The target is the putative Rz1 protein.

Target sequence: MLKVLTMCALSVAVSSCGNRVETRLAFPPVTDLQVDPEPPYPVEALEPGEAGAEAERKWHDEILAWGRKGWRQNARVCRWAVDLGLEVPQGYCGHE

Starting minibinder: SEIIEELIELKESGDEEEFVKVALKYLDEAIEEFFEEPSKETAALILLIVWLLNGVPPEFVEEFTKSLEKLQ

Structure prediction before any mutation:
Amino acid sequence: MLKVLTMCALSVAVSSCGNRVETRLAFPPVTDLQVDPEPPYPVEALEPGEAGAEAERKWHDEILAWGRKGWRQNARVCRWAVDLGLEVPQGYCGHE
Amino acid sequence: SEIIEELIELKESGDEEEFVKVALKYLDEAIEEFFEEPSKETAALILLIVWLLNGVPPEFVEEFTKSLEKLQ
């Protein structure tokens, strides 16, 4: 058990050592390259009364969540590009 | 670049389904190119495609692209 963990740790350390710092920073997280579609406006929101109002409120919540996720994703990909040497104007990557 | 200009034109045309399809195709190609030969130019392309897919206004993308060319 311990010898196997030590061997795995050494392999990871060799792959992660300083000689490969630039290479590690070259890979954005795969999930940041998977872009969610904008939530569609639900036809249920066209119903009169509380049912329509609830459906529209849920859609607004989904739009806000989608927008926040997309904005954070945009910022992380932008910072990844900056770490590779891309020069960007101050503030263009946003603040997260 | 000609890729970003094409995507902006598609987005402004209003054909959202075609825009997403073409943008994802170019994104996959840019990712493959980056893994074969990492460069800040290819990273910038990946960044701009992701931004367009996430609804960044085309005007901001155009301004940003011009700023990048001047800074590099």

All structures and binding outcomes here are computed predictions, and none has been measured.

## Design 1: K40E and W51L

Together, K40E and W51L are predicted to destabilize the complex severely. In the starting binder, Trp51 hydrogen-bonds to the backbone of target Asn74 and rests against Asn74 and Cys78, while Lys40 grazes target Leu84, Gly85 and Leu86. The variant cannot be placed reliably, so the effects of shrinking one side chain and reversing another's charge cannot be separated. The starting design remains the current lead.

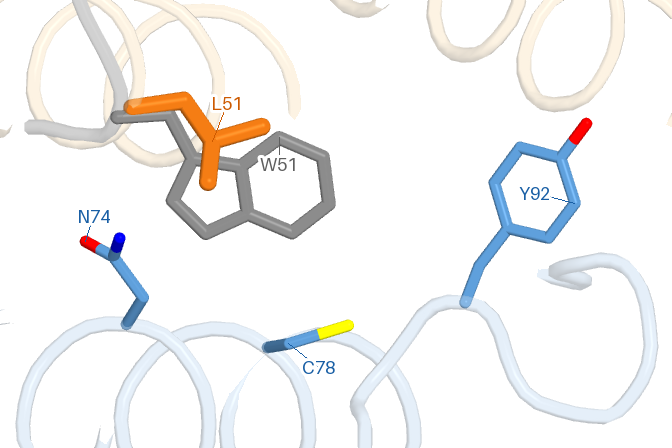
W51L overlaid on the earlier pose near target Asn74, Cys78 and Tyr92, with the old side chain gray, the new one orange and target residues blue. These views use one predicted model apiece and draw its polar contacts as dashes; the text counts only contacts that most of the models share.

## Design 2: L71A

L71A leaves predicted stability about the same and is not kept. Binder Leu71 lies against target Glu87, Val88 and Pro89, whereas alanine only brushes Glu87. Elsewhere, binder Phe34 picks up target Phe27. The leucine's contacts near the end of helix 4 seem dispensable.

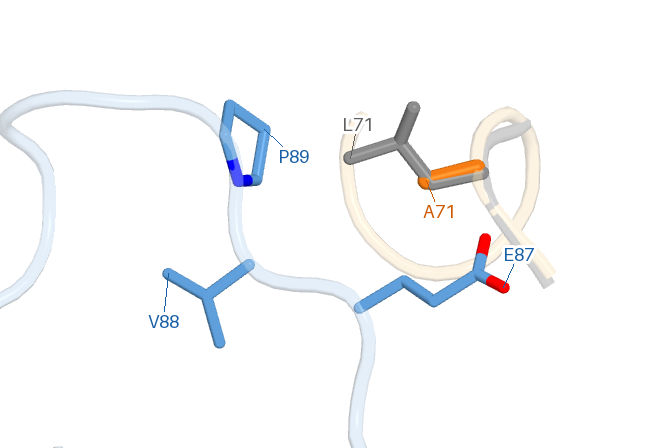
L71A beside target Glu87, Val88 and Pro89.

## Design 3: F34M

F34M is predicted to stabilize the complex and becomes the current lead. This binder loop position keeps its contacts with target Trp80 and Leu84 and adds Pro28. Methionine is hydrophobic but more flexible than phenylalanine, which may let it fit among these residues more easily.

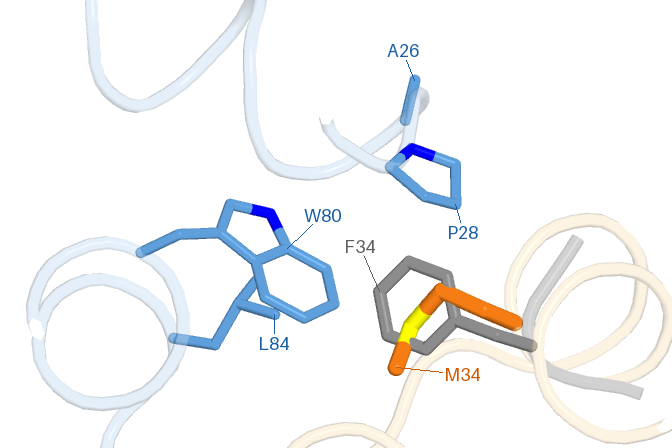
F34M with target Pro28, Trp80 and Leu84.

## Design 4: A44H

With A44H, the model predicts a strongly destabilized complex. Binder Ala44, on helix 3, sits against target Leu86, and the histidine variant has no dependable binding geometry. A polar ring probably cannot fit where a methyl group meets the target, so alanine stays.

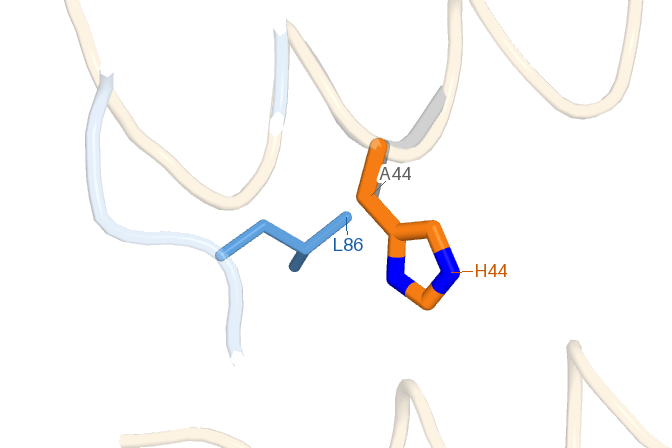
A44H overlaid on the earlier pose beside target Leu86.

## Design 5: M34F and F64Q

Pairing M34F with F64Q greatly destabilizes the modelled complex, and both are dropped. Binder Phe64 normally covers target Val88, Pro89 and Tyr92, while the variant's contacts are uncertain. M34F merely restores the starting residue, so this is the starting binder plus F64Q. That points to glutamine as the main problem, presumably because a polar amide suits this hydrophobic patch poorly.

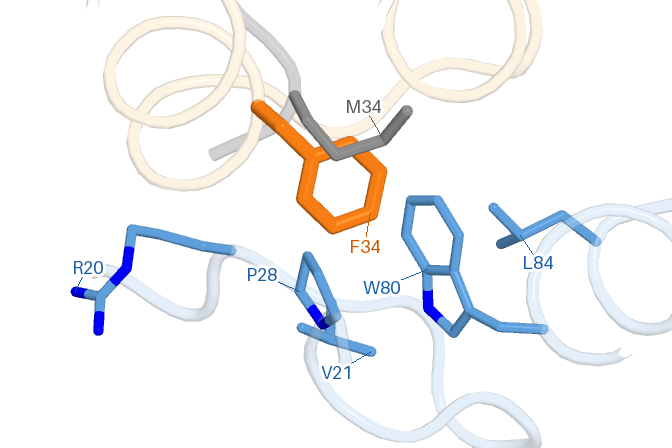
M34F with target residues including Pro28, Trp80 and Leu84.

## Design 6: M34Y and W51F

M34Y and W51F bring a large predicted destabilization, so the current lead stands. Tyrosine puts a rigid ring where binder Met34 meets target Pro28, Trp80 and Leu84. Phenylalanine lacks the ring NH that lets binder Trp51 donate a hydrogen bond to target Asn74. Either could matter, and there is no trustworthy structure to distinguish them.

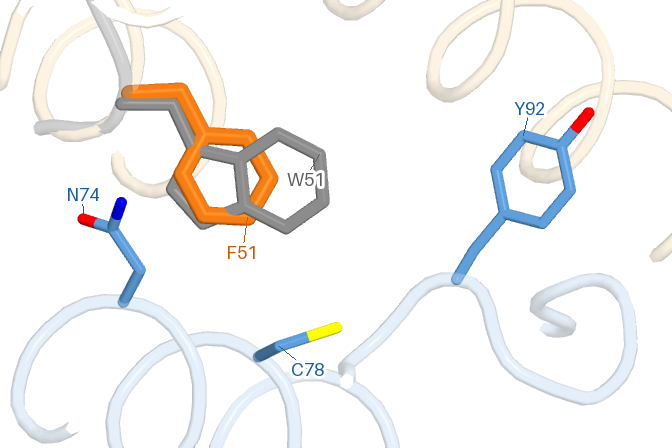
W51F superimposed on the earlier pose, with target Asn74, Cys78 and Tyr92.

## Design 7: E6K and K40E

The charge reversals E6K and K40E are predicted to destabilize the complex sharply and are discarded. Binder Glu6 has no lasting target contact, but Lys40 lies along target Gly85 and Leu86. Both designs containing K40E lack a reliable binding mode, which casts suspicion on it, although neither tests it alone.

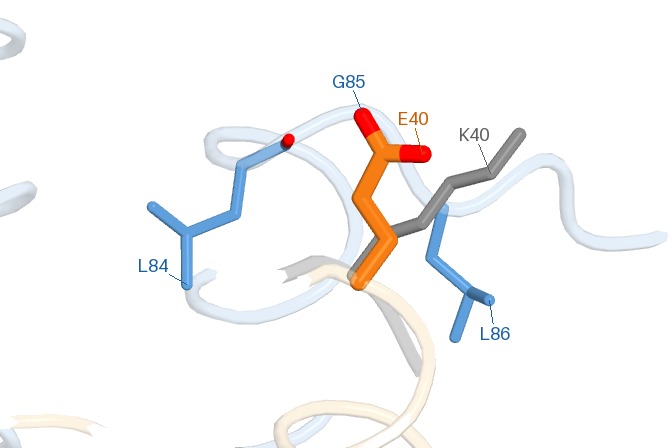
K40E overlaid on the earlier pose near target Leu84, Gly85 and Leu86.

## Design 8: L47Q

L47Q is expected to destabilize the complex greatly, so leucine stays. Binder Leu47, midway along helix 3, presses against target Val77 and Cys78. The variant's position is uncertain, but a likely cost is burying an amide against side chains that offer it little hydrogen bonding.

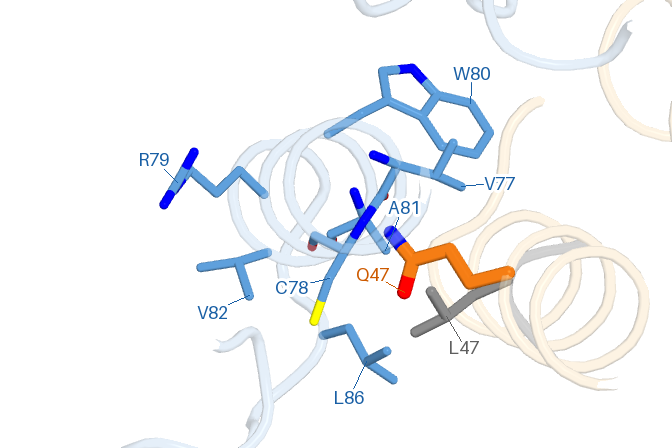
L47Q set onto the earlier pose among target residues including Val77, Cys78 and Ala81.

## Design 9: A44W

A44W heavily destabilizes the predicted complex and is not kept. As with histidine, no convincing arrangement replaces the close fit of binder Ala44 against target Leu86. Tryptophan is much more hydrophobic than histidine, so their shared problem is probably bulk.

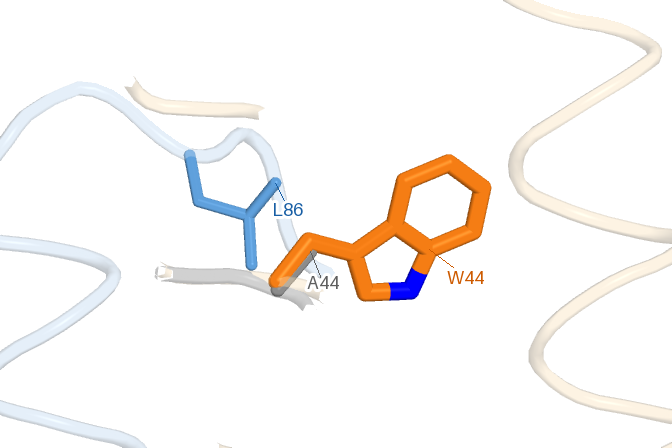
A44W overlaid on the earlier pose next to target Leu86.

## Design 10: F35P, L47V and F60Y

The combination of F35P, L47V and F60Y is predicted to stabilize the complex, and all three enter the current lead. Binder Val47 preserves the hydrophobic contact with target Val77 and Cys78. Binder Pro35 gives up target Phe27 and Pro28, and Tyr60 gives up target Tyr92.

Target Leu84 now meets binder Pro38 instead of Met34, and binder Phe64 loses target Pro89. These changes are mostly losses and do not explain the gain. Proline may favorably shape the loop, but no replacement is isolated.

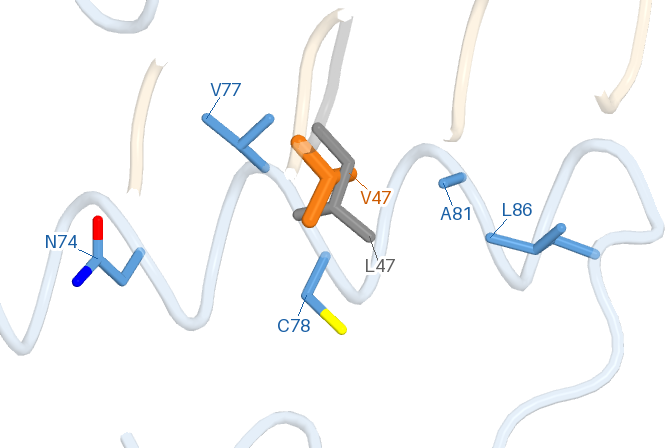
L47V with target residues including Val77, Cys78 and Ala81.

## Design 11: L68F

For L68F, the prediction is a much less stable complex, so leucine is retained. Binder Leu68, on helix 4, touches both target Leu86 and Val88, while phenylalanine keeps only Leu86. Both side chains are hydrophobic, suggesting that shape matters against this target loop.

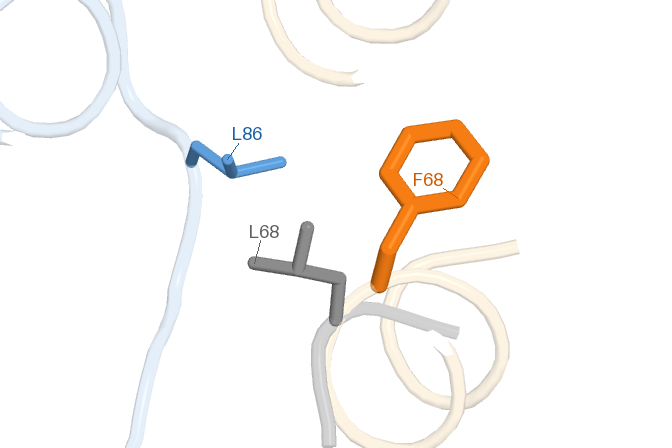
L68F beside target Leu86, with the old binder overlaid on the new pose.

## Design 12: I46N and Y60W

I46N with Y60W is predicted to destabilize the complex severely, and neither carries forward. Binder Ile46 leans on target Trp80, whereas Tyr60 has no persistent partner. Placing polar asparagine against the target's ring is a plausible cause, but the variant has no reliable placement and the larger residue at binder position 60 could contribute.

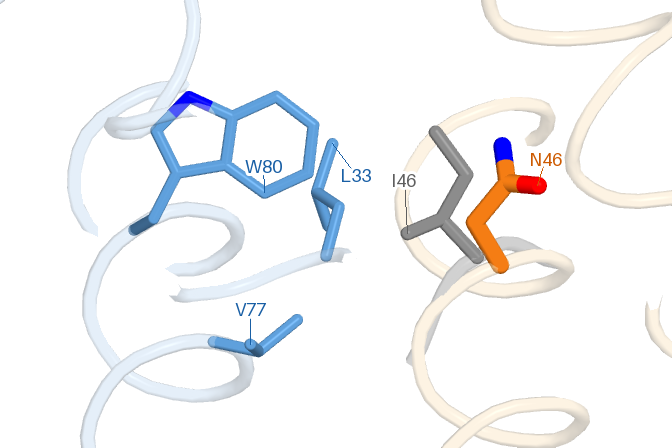
I46N superimposed on the earlier pose, with target Leu33, Val77 and Trp80.

## Design 13: L48F

L48F destabilizes the computed complex and is dropped. Neither residue at binder position 48 makes steady contact with the target, yet binder Ser67 loses its contact with target Pro89. The effect may be indirect, through altered packing between the binder's helices.

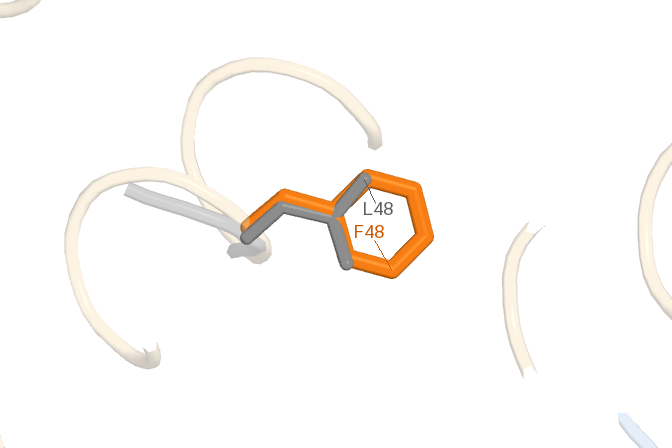
L48F, with no target residue near enough to draw.

## Design 14: V47L and F64M

V47L and F64M leave predicted stability essentially unchanged, and the current lead stays. Binder Leu47 meets target Val77 and Cys78 just as valine does. Binder Met64 loses target Val88 but still touches Tyr92 and adds a backbone hydrogen bond to it. Both positions seem to allow some hydrophobic substitution, though opposing effects could cancel.

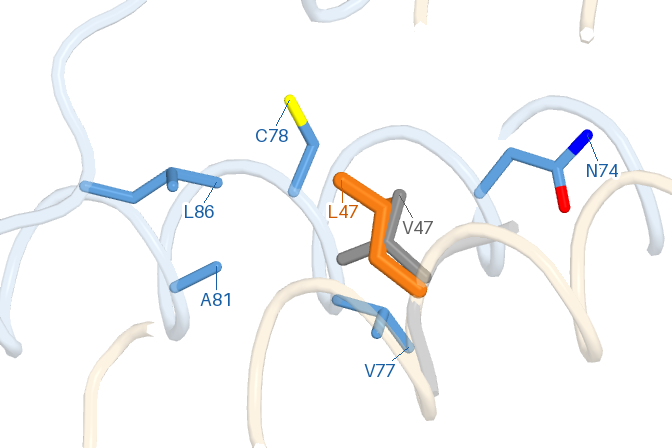
V47L near target Asn74, Val77, Cys78, Ala81 and Leu86.

## Design 15: E16Q, P35Y and G55W

Combining E16Q, P35Y and G55W gives a large predicted destabilization, and none is kept. E16Q removes a binder negative charge near target Glu38, which should ease repulsion. The other two put large rings into binder loops, where Pro35 has no steady partner and Gly55 skims target Trp66. Crowding or altered loop shape could be responsible, but the variant's binding geometry is too uncertain to tell.

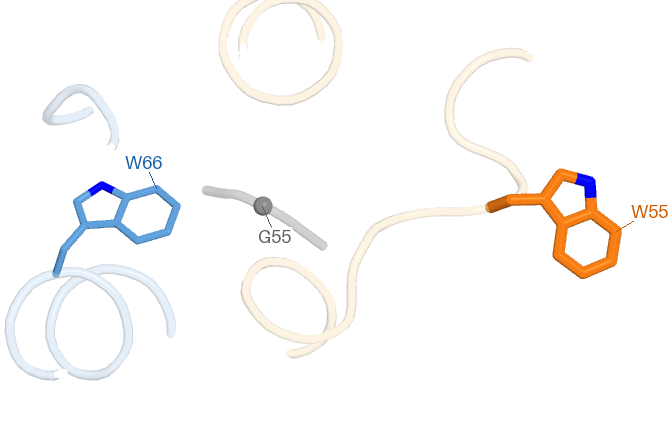
G55W overlaid on the earlier pose beside target Trp66.

## Design 16: E63A and F64Y

E63A and F64Y are expected to destabilize the complex strongly and are set aside. Binder Glu63 only grazes target Tyr92, while Phe64 sits against target Val88 and Tyr92. An added hydroxyl may be hard to accommodate there, though no dependable structure shows this and E63A cannot be excluded.

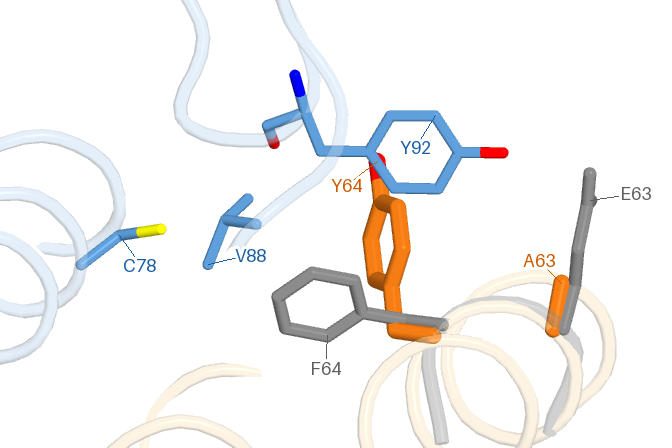
F64Y and E63A set onto the earlier pose, with target Cys78, Val88 and Tyr92.

## Design 17: E63D and S67I

E63D and S67I together stabilize the modelled complex and join the current lead. Binder Ser67 touches only target Pro89, whereas isoleucine reaches both Pro89 and Tyr92. Binder Asp63 has no steady contact, Gln72 gains target Leu86, and binder Leu68 loses target Val88. Better hydrophobic coverage of the two rings is a reasonable explanation, although S67I is not tested alone.

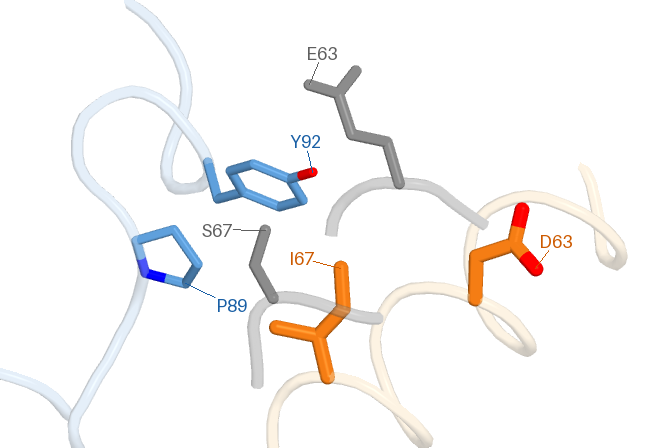
S67I and E63D beside target Pro89 and Tyr92.

## Design 18: V47L and W51M

V47L plus W51M is predicted to stabilize the complex, and both are kept. Binder Leu47 holds on to target Val77 and Cys78. Binder Met51 still touches target Asn74 but gives up tryptophan's hydrogen bond and its contacts with target Cys78 and Cys93, so those are not essential here.

Binder Asn54 gains a hydrogen bond to the backbone of target Gly70 while losing its packing against Asn74. Binder Leu68 regains target Val88, and binder Met34 loses target Phe27. A slimmer residue at 51 and a larger one at 47 may together let helix 3 settle better.

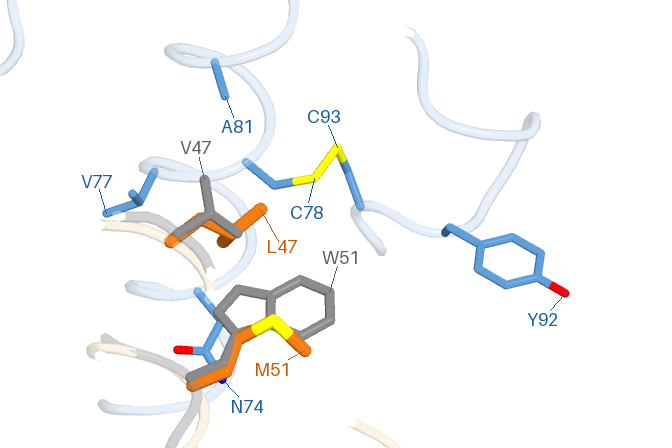
V47L and W51M with target residues including Asn74, Val77, Cys78 and Cys93.

## Design 19: E37D and V50N

With E37D and V50N, the predicted complex is greatly destabilized, so neither is adopted. Binder position 37 has no steady contact before or after. Binder Val50 rests on target Val35 and Gln73, whereas asparagine touches target Leu33 and hydrogen-bonds to Asn74.

Meanwhile, binder Met51 loses target Asn74, and binder Asn54 gains target Val35 but loses its hydrogen bonds to Gly70 and Gln73. The new polar contact appears to disrupt a more useful network, though E37D may also contribute.

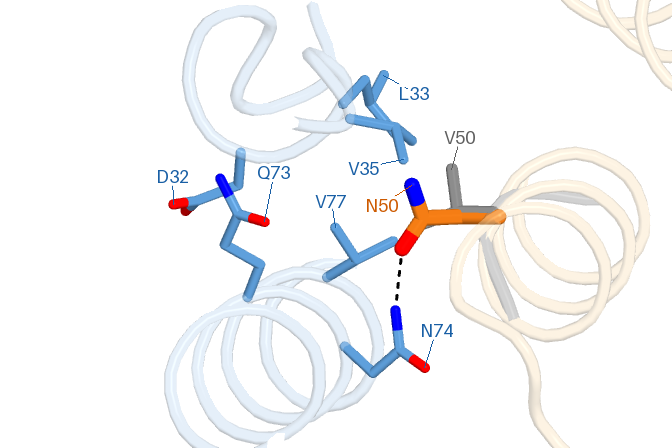
V50N near target Leu33, Val35, Gln73 and Asn74, with the old binder overlaid on the new pose.

## The final sequence and what the target favors

Design 18 is the best overall, with a complex predicted to be far more stable than the starting one. It carries F34M, F35P, W51M, F60Y, E63D and S67I, with position 47 back at leucine.

Final minibinder: SEIIEELIELKESGDEEEFVKVALKYLDEAIEEMPEEPSKETAALILLIVMLLNGVPPEYVEDFTKILEKLQ

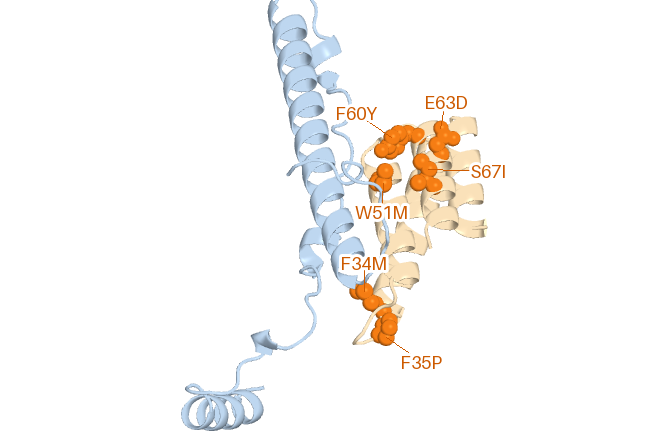
The whole final complex, with the target pale blue, the binder pale orange and side chains that differ from the start as orange spheres.

The predictions favor a mostly hydrophobic face on binder helix 3. It has small Ala43 against target Trp80 and Ala81, Ala44 against target Leu86, Ile46 against target Trp80, and leucine or valine at 47 against target Val77 and Cys78. Further along, binder Val50 and Leu53 cover target Val35, and Met51 meets target Asn74. Binder Asn54 supplies the polar anchor, hydrogen-bonding to target Gly70, Gln73 and Asn74.

On either side, the models favor flexible binder Met34 against target Trp80, and hydrophobic binder Phe64, Ile67 and Leu68 along the target loop from Leu86 to Tyr92. Binder Leu71 appears to matter less.

In the binder, the predictions argue against bulk at 44, glutamine at 47 or 64, and phenylalanine at 48 or 68. Glutamate at 40, asparagine at 46 or 50, and tyrosine at 64 also look unfavorable, though that evidence comes only from combined replacements.